Side-chain swaps in a minibinder against UPF0102 protein CG405_02295

The target is UPF0102 protein CG405_02295 from Bifidobacteriaceae.

Target sequence: MTYKQNEYYTDDVGLKEEILNRIAEIEVELCDFSIPNKTIGNLGEEYASLKLILKNWILLDRNWHSRFGELDVVMMDPFGRIVFIEVKTRRSVRFGTPLEAVTNEKCLKTHKAGFKWLDEHNFFKHRKIRFDVVSILISKDKNIQLRHILGAF

Starting binder sequence: MSKLAQFRATLRATKRNKKNKKAFRKAIKRYKDGKISEKEAEEAFFEFVKALLASGDSDFDLKDQ

Predicted structure:
């Protein structure tokens, strides 16, 4: 098996279709309420990442851990900002609840983890940074609502 | 999402940097074939991202936002 010259020049359409197909698979899984909440959190993070990749964001890191806190998703936006994204995935919204706020404790931990991440990826330390929330709400009638709150914390 | 999917998606990010794209594409193939570690592939990934940022004022094709 050999990779041909076409592999280097023409795969952008195929890759977009692969991303769209993965998004559709995730949407089916998110709406399958037999799947445990722990699993839907991971699916939500992937879902948010793929939606932003379609908007030409670059995924830099996921599920990054430090002794001070964790980072769900680290991306670069199309303007070169480093964006630390907390992804909140919720099912069976009882009261049609709007976006759930990040607690003060989680906010502090995420900020510490973000600065530690920059320390370990020193090339990016001079980039502008931002802390966002992506909220994914899945209703029992299988509608998925994604809200992206820029600079949310 | 797999590291392989992340790396391939990053190649989509710009039409520029053909030389750096070629080097990163080679690293992706070697990673897929098990010839380099995930750490080595991540090093190539971040070298590609650095090259995107260093290619002047336009590291990304803003029309594709």
């Amino acid at each position: 098996m050999t990779y041909k010259q076409n592999e280097y020049y023409t795969d952008d359409v195929g890759l977009k279709e692969e991303i769209l197909n993965r998004i559709a698979e995730i949407e089916v899984e998110l709406c399958d309420f037999s799947i445990p909440n722990k699993t839907i959190g991971n699916l939500g993070e992937e879902y948010a990442s793929l939606k932003l990749i379609l908007k030409n964001w670059i995924l830099l890191d996921r599920n990054w851990h430090s002794r001070f806190g964790e980072l769900d998703v680290v991306m670069m936006d199309p303007f070169g900002r480093i964006v630390f994204i907390e992804v909140k995935t919720r099912r069976s919204v009882r009261f049609g609840t709007p976006l759930e706020a990040v607690t003060n404790e989680k906010c502090l931990k995420t900020h510490k983890a973000g600065f530690k991440w920059l320390d370990e990826h020193n090339f990016f330390k001079h980039r502008k940074i931002r802390f966002d929330v992506v909220s994914i709400l899945i209703s029992k009638d299988k509608n998925i609502q994604l809200r992206h709150i820029l600079g949310a914390f | 999402m797999s590291k392989l999917a992340q790396f391939r998606a990053t190649l989509r990010a710009t039409k520029r940097n053909k030389k750096n794209k070629k080097a990163f594409r080679k690293a992706i193939k070697r990673y897929k074939d098990g010839k380099i570690s995930e750490k080595e592939a991540e090093e190539a990934f971040f070298e590609f991202v650095k090259a995107l940022l260093a290619s002047g004022d336009s590291d990304f094709d803003l029309k594709d936002q």

All structures and binding effects described here are computed predictions, and none has been measured.

The first step pairs R25->Y in the binder's second helix with K50->R in its third. In comparison to the starting design, this binder shows a predicted loss of affinity. R25 lies against target Y8, whereas the tyrosine meets target Y9 and L15 and hydrogen-bonds to D12. Position 50 touches target F123 either way. The binder also shifts, and its M1 and Q6 lose their hold on target L59, which may outweigh the new contacts. Neither swap is kept.

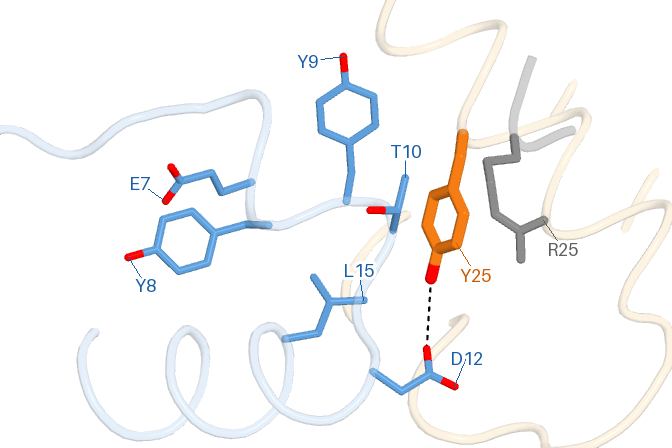
R25->Y is shown with target Y8, Y9, D12 and L15, with the old side chain gray, the new one orange and target residues blue. Only one of the repeated predictions is pictured each time, with dashes for its possible hydrogen bonds; the text counts only contacts that most of the models share.

The thing to know about R8->W, in the first helix, is that it is predicted to weaken the interaction. Binder R8 forms salt bridges with target D11 and E18 and rests against L15. With tryptophan there, the binder cannot be placed reliably. An indole ring offers nonpolar surface but no positive charge, so it probably suits this acidic patch poorly. R8 stays.

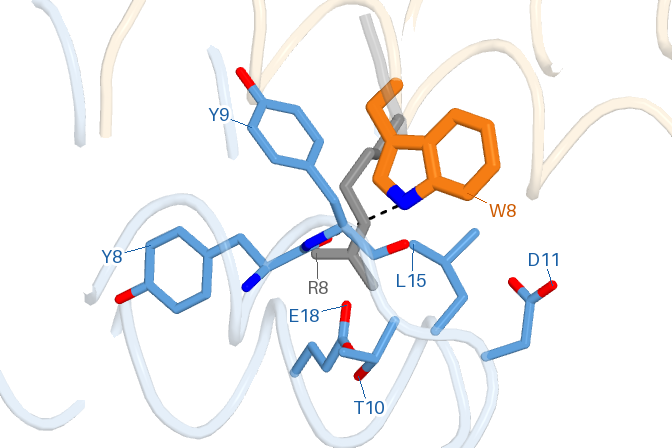
R8->W is shown with target D11, L15 and E18.

When K29->P and F60->V are modeled together, the complex is destabilized, and its arrangement becomes uncertain. Binder K29 has no lasting target contact, but proline could disrupt the second helix around it. Binder F60, in the tail loop, lies across target I58, M76 and P78, a nonpolar surface that valine may be too short to cover. Either could be responsible, and both are dropped.

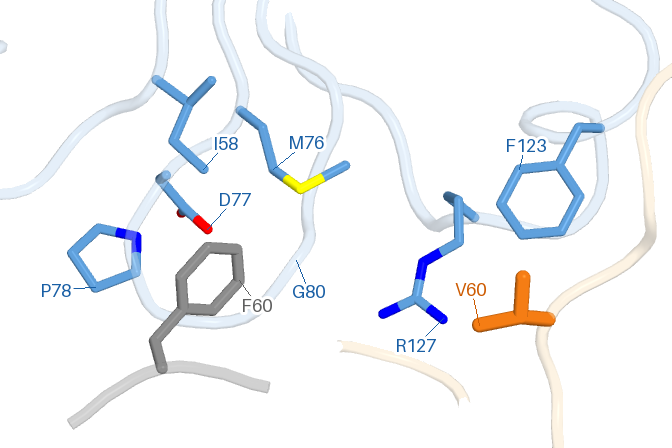
F60->V is shown near target I58, M76 and P78, with the variant laid onto the earlier design's pose.

The combination of R25->N and L52->H reduces predicted affinity and leaves no dependable model of the complex. Asparagine lacks the reach that brings binder R25 to target Y8. Binder L52, in the third helix, only grazes target I58, so a polar ring there might do its harm within the binder's own fold. The starting design remains the best so far.

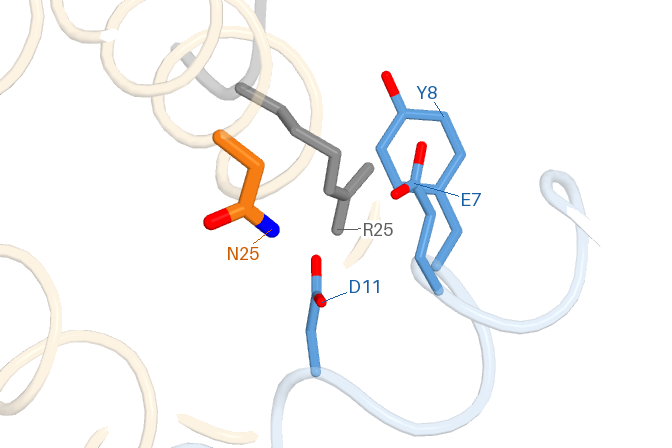
R25->N is shown with target E7, Y8 and D11.

Compared with that design, the binder carrying R12->K and F46->Y shows essentially no change in predicted affinity. In the first helix, R12 touches target L15 and hydrogen-bonds to the backbone of I53; lysine trades these for contact with target K16. In the third helix, tyrosine keeps the contacts of F46 with target H121 and F124 and adds a hydrogen bond to the target's L60 backbone. The effects may cancel, or both may be small. The pair is not adopted.

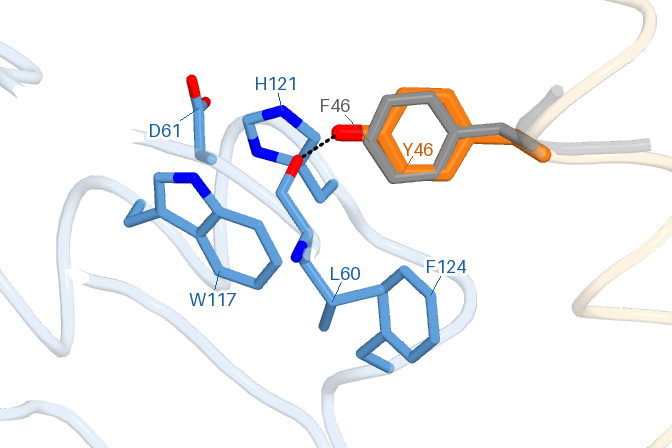
F46->Y is shown with target L60, H121 and F124.

The next step, E43->R with F46->W, is predicted to strengthen the interaction greatly. Both lie in the third helix. Position 43 makes no lasting target contact before or after. Tryptophan retains target H121 and F124 and extends to L60 and F123, while elsewhere binder A13 reaches target N56 and binder F60 reaches target F79. Fuller coverage of an aromatic patch by the larger ring is the likeliest explanation, although the charge reversal at 43 may contribute. This becomes the best design so far.

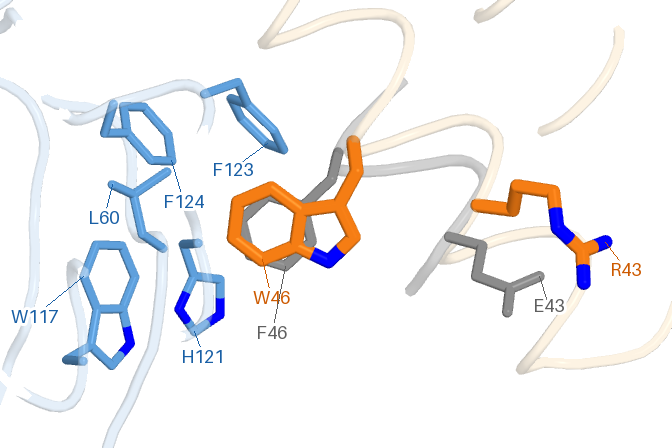
F46->W and E43->R are shown with target L60, H121, F123 and F124.

When I28->V and L53->A are modeled on that design, the complex is stabilized. Position 28, in the second helix, stays clear of the target. Binder L53, late in the third helix, touches target F124 and R127. Alanine touches both F123 and F124, and its backbone hydrogen-bonds to R127, while binder V49 gains contact with target L60. The smaller side chain may let the helix settle closer, though its effect is not separated from that of V28. Both swaps are carried forward.

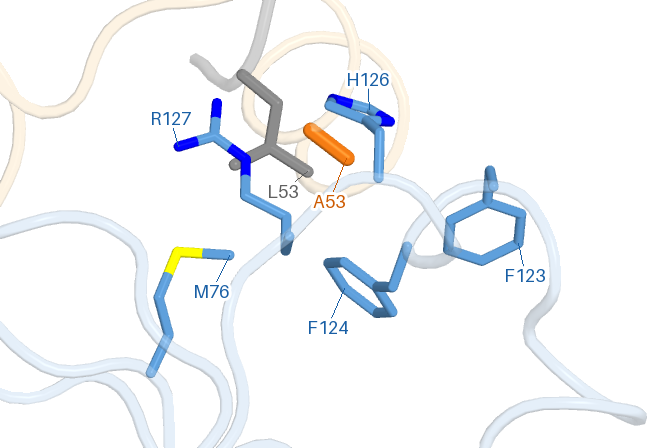
L53->A is shown with target F123, F124 and R127.

The F60->L substitution is about neutral with respect to predicted affinity. In the current design, binder F60 spans target M76, P78, F79 and G80. Leucine keeps only P78, while binder F45 gains contact with target L60. An aromatic ring therefore seems dispensable at this spot, but nothing is gained and F60 stays.

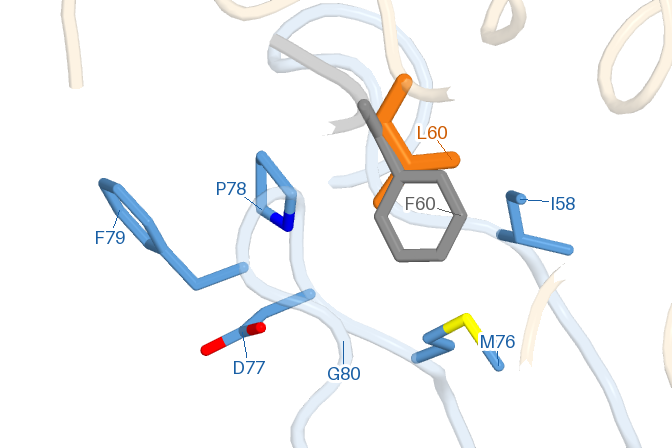
F60->L is shown with target M76, P78, F79 and G80.

In comparison to the best design so far, the binder carrying W46->Q and D64->V shows a predicted loss of affinity. Glutamine merely brushes target F123, giving up the broad contact of tryptophan with target L60, H121, F123 and F124. Valine brings the previously unengaged end of the binder's tail only faintly against target F79. The lost ring is the probable cause, and the pair is discarded.

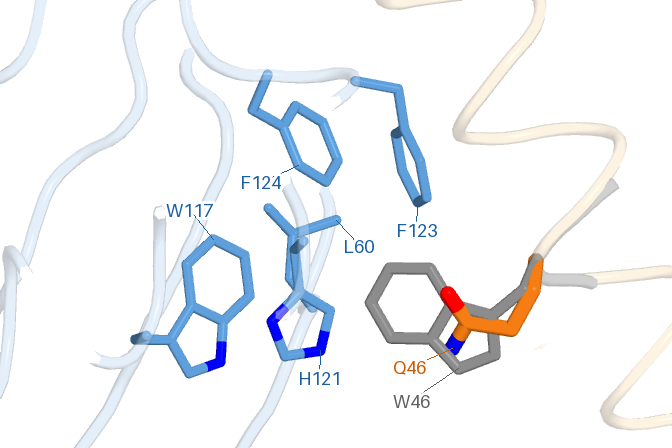
W46->Q is shown with target L60, H121, F123 and F124.

Together, K50->D and L52->N are expected to weaken the interaction severely, and the model no longer settles on a binding position. Binder K50 lies against target F123, a contact that the long hydrocarbon stem of lysine suits and aspartate would struggle to make. The backbone of binder L52 hydrogen-bonds to target R127. Aspartate and asparagine are also poor helix formers, so the third helix itself may suffer. Neither is retained.

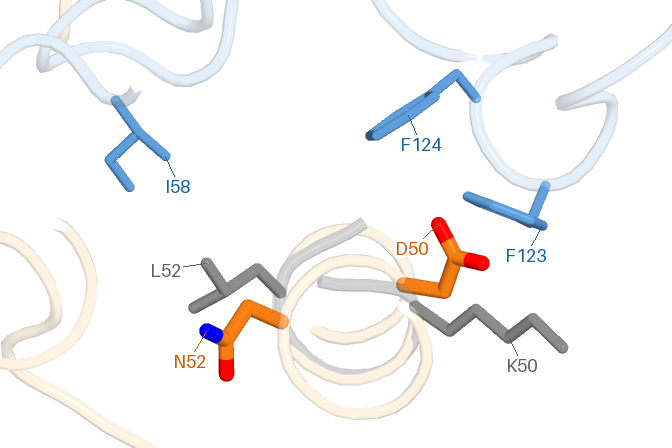
K50->D and L52->N are shown near target I58, F123 and F124, with the variant laid onto the earlier design's pose.

When M1->R and A9->G are modeled, the complex is strongly destabilized. Binder M1 nestles against target L50 and I53, with a backbone hydrogen bond to E46, and A9 in the first helix lightly touches target L15 and I53. Neither replacement holds any contact. The binder shifts, and its R8 loses a hydrogen bond to the target's D11 backbone. A charge at a nonpolar site and a helix loosened by glycine are both plausible causes. The swaps are rejected.

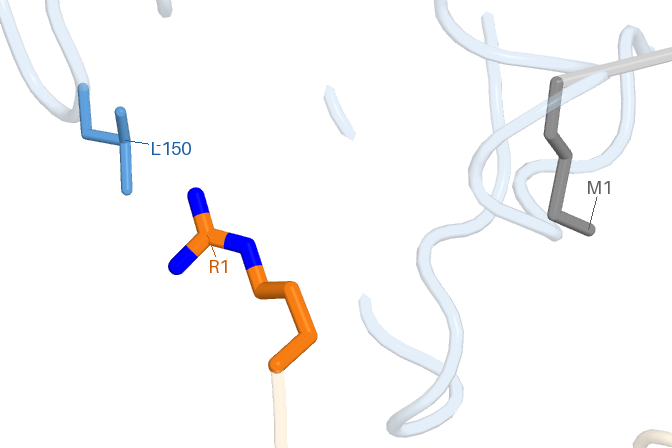
M1->R is shown with target L150, with the old binder laid onto the new pose.

The pairing of W46->R and S55->A reduces predicted affinity. Arginine is long, yet it keeps none of the contacts that binder W46 makes with the target's aromatic patch. In the binder's loop, alanine forfeits only the faint touch of S55 on target R127. As with glutamine, the result suggests that position 46 needs a ring more than it needs length. The design is left as it was.

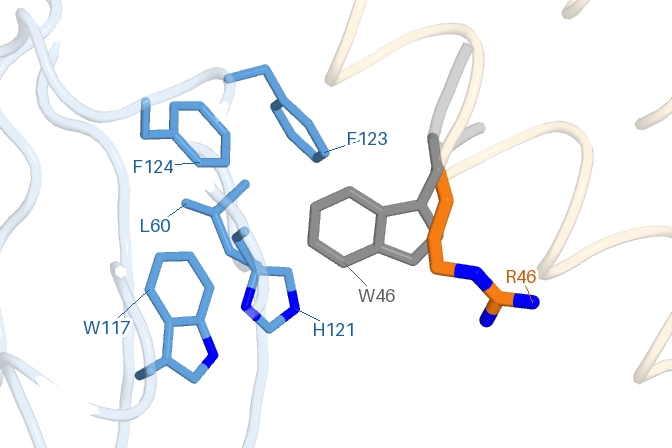
W46->R is shown with target L60, H121, F123 and F124.

Set against the best design so far, the binder carrying F60->Y shows about the same predicted affinity. Tyrosine keeps target M76 and P78, exchanges F79 and G80 for I58 and D77, and hydrogen-bonds to the backbone of M76 and D77. Such bonds may only repay the cost of taking the hydroxyl out of water. F60 is kept.

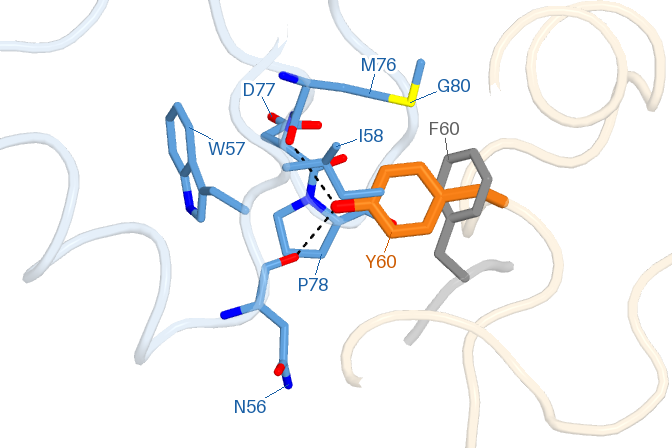
F60->Y is shown with target I58, M76, D77 and P78.

The swap M1->I is predicted to leave the interaction much as it is. Isoleucine preserves the backbone hydrogen bond to target E46 and the contact with L50, and touches target R22 in place of I53. Far along the chain, binder A53 loses its hydrogen bond to target R127. Another nonpolar residue appears acceptable at the N-terminus in this setting, but M1 remains.

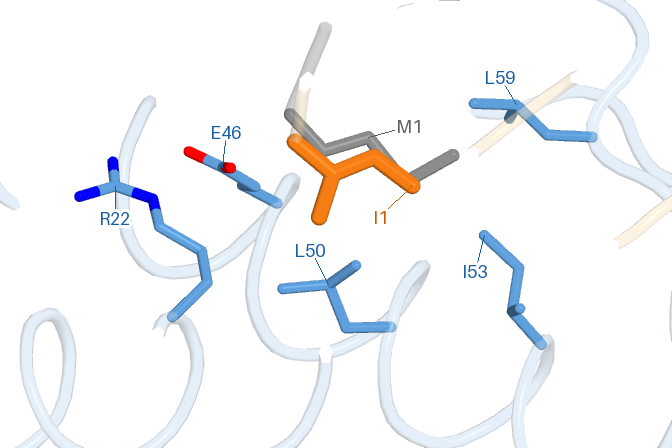
M1->I is shown with target R22, E46, L50 and I53.

When F45->D is modeled, the complex is sharply destabilized and has no trustworthy pose. Binder F45, in the third helix, only skims target L59 and L60 in the current design, so lost contacts hardly explain the size of the effect. The ring may support the binder's own core, or a charge may be costly beside these leucines. The swap is dropped.

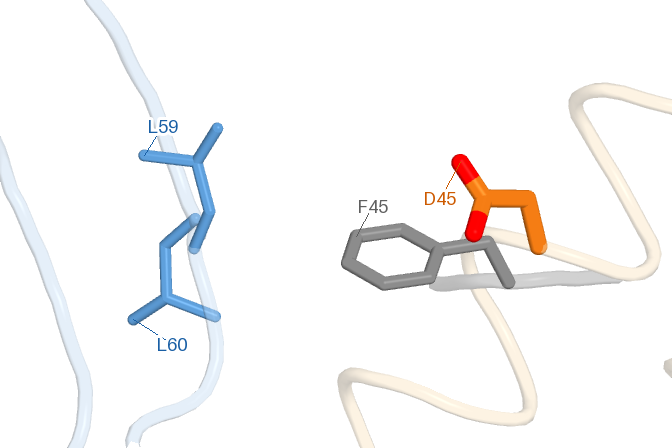
F45->D is shown near target L59 and L60, with the variant laid onto the earlier design's pose.

The double substitution A13->S and F45->L greatly reduces predicted affinity, again without a reliable placement. Binder A13, in the first helix, fits against target N56 and I58, where a hydroxyl may be unwelcome. Leucine at 45 is uncharged, so if that position is responsible, the missing ring would matter in its own right. The effects cannot be separated, and neither swap is kept.

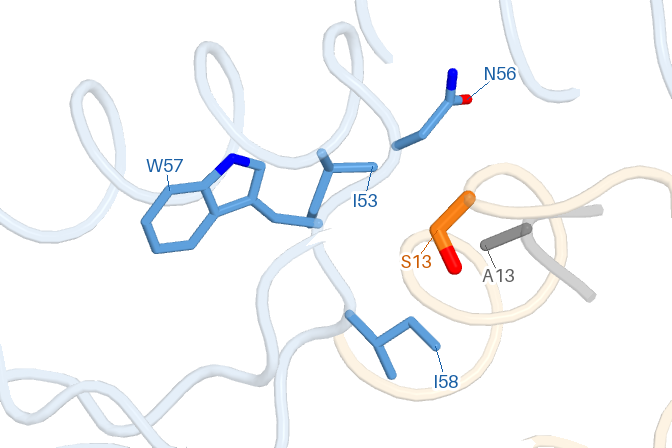
A13->S is shown with target I53, N56 and I58.

In comparison to the best design so far, the binder carrying A5->L shows a predicted gain in affinity. Alanine, early in the first helix, scarcely reaches target L15 and E18. Leucine extends to target I19, and binder M1 now also rests against target E46. As the only swap, it earns the credit, probably by covering nonpolar surface that alanine leaves open. This is the new best design so far.

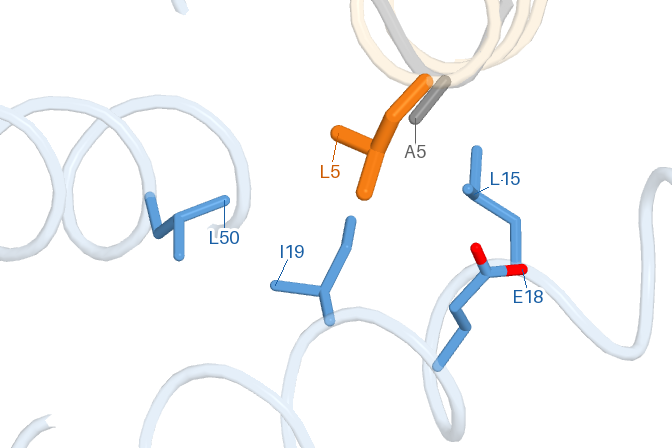
A5->L is shown with target L15, E18, I19 and L50.

On this new background, M1->I with L52->V is predicted to weaken the interaction. Isoleucine stays near target E46, L50 and L59 and adds S49, but loses I53 and the backbone hydrogen bond to E46. Valine gives up the light contact of binder L52 with target I58 and R127, and neighboring A53 loses target F123. The earlier neutrality of M1->I casts suspicion on valine, a weaker helix former, although L5 may have changed what fits at position 1. Both swaps are set aside.

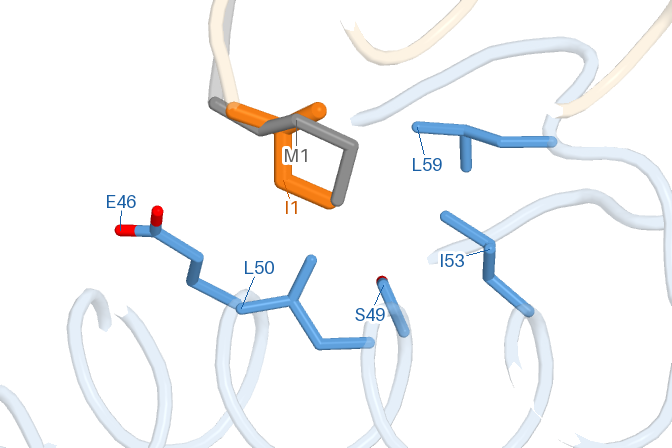
M1->I is shown with target E46, S49, L50, I53 and L59.

When K29->R and L62->A are modeled, the complex is practically unaffected. Binder K29 has only a glancing contact with target Y8, as does the tail residue L62 with target P78. Both contacts vanish, while binder A13 gains one with target I58. These peripheral touches seem to contribute little, and the pair is not adopted.

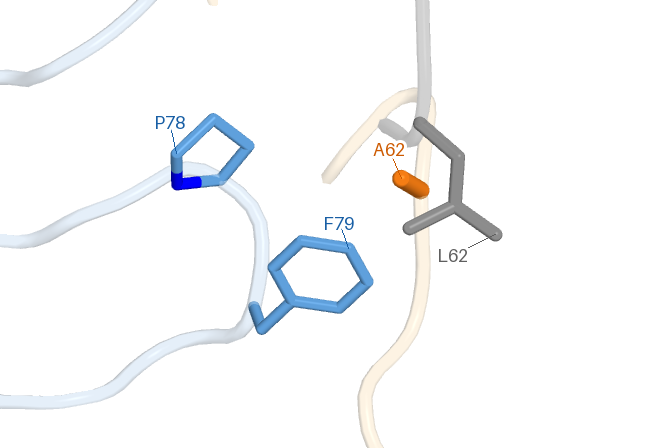
L62->A is shown with target P78 and F79.

The best design overall carries A5->L, I28->V, E43->R, F46->W and L53->A. It is predicted to bind far better than the starting design, with a confidently modeled interface.

Final binder sequence: MSKLLQFRATLRATKRNKKNKKAFRKAVKRYKDGKISEKEAERAFWEFVKALAASGDSDFDLKDQ

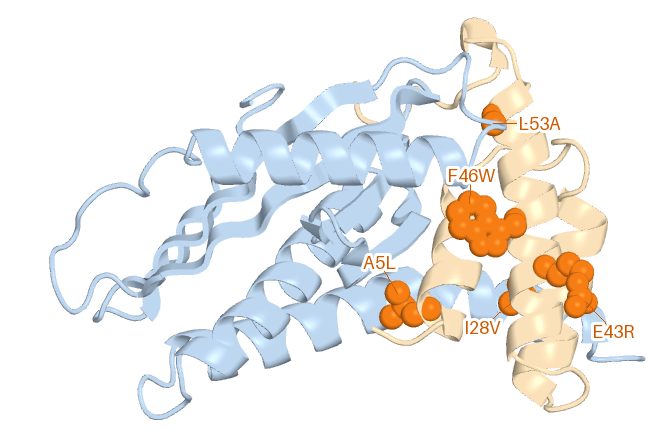
The final complex is shown with the target pale blue, the binder pale orange and the side chains that differ from the start as orange spheres.

The predictions favor a binder that covers two largely nonpolar regions of this target. At target L60, H121, F123 and F124, they favor a large aromatic ring at binder position 46, with tryptophan in the best design. Around it sit V49, the long side chain of K50 and a small residue at 53, and the binder's A53, S55 and D57 make polar contacts with target R127. At the target's helices, they favor a nonpolar first residue against L50 and I53, leucine at position 5 reaching I19, and arginine at 8 beside D11 and E18. Between these regions, binder Q6 hydrogen-bonds to the target's L59 backbone. The tail is more forgiving, accepting phenylalanine, tyrosine or leucine at 60 against target P78.

The predictions most directly disfavor tryptophan at binder position 8 and aspartate at 45, where phenylalanine is worth keeping despite its modest contact. Paired swaps also argue, less conclusively, against glutamine or arginine at 46, a charge at 1, aspartate at 50, replacing A13, R25 or L52, and putting proline or glycine into the helices. Added hydrogen bonds alone do not assure a predicted gain, and the improvements come with a closer fit to the target's nonpolar surface.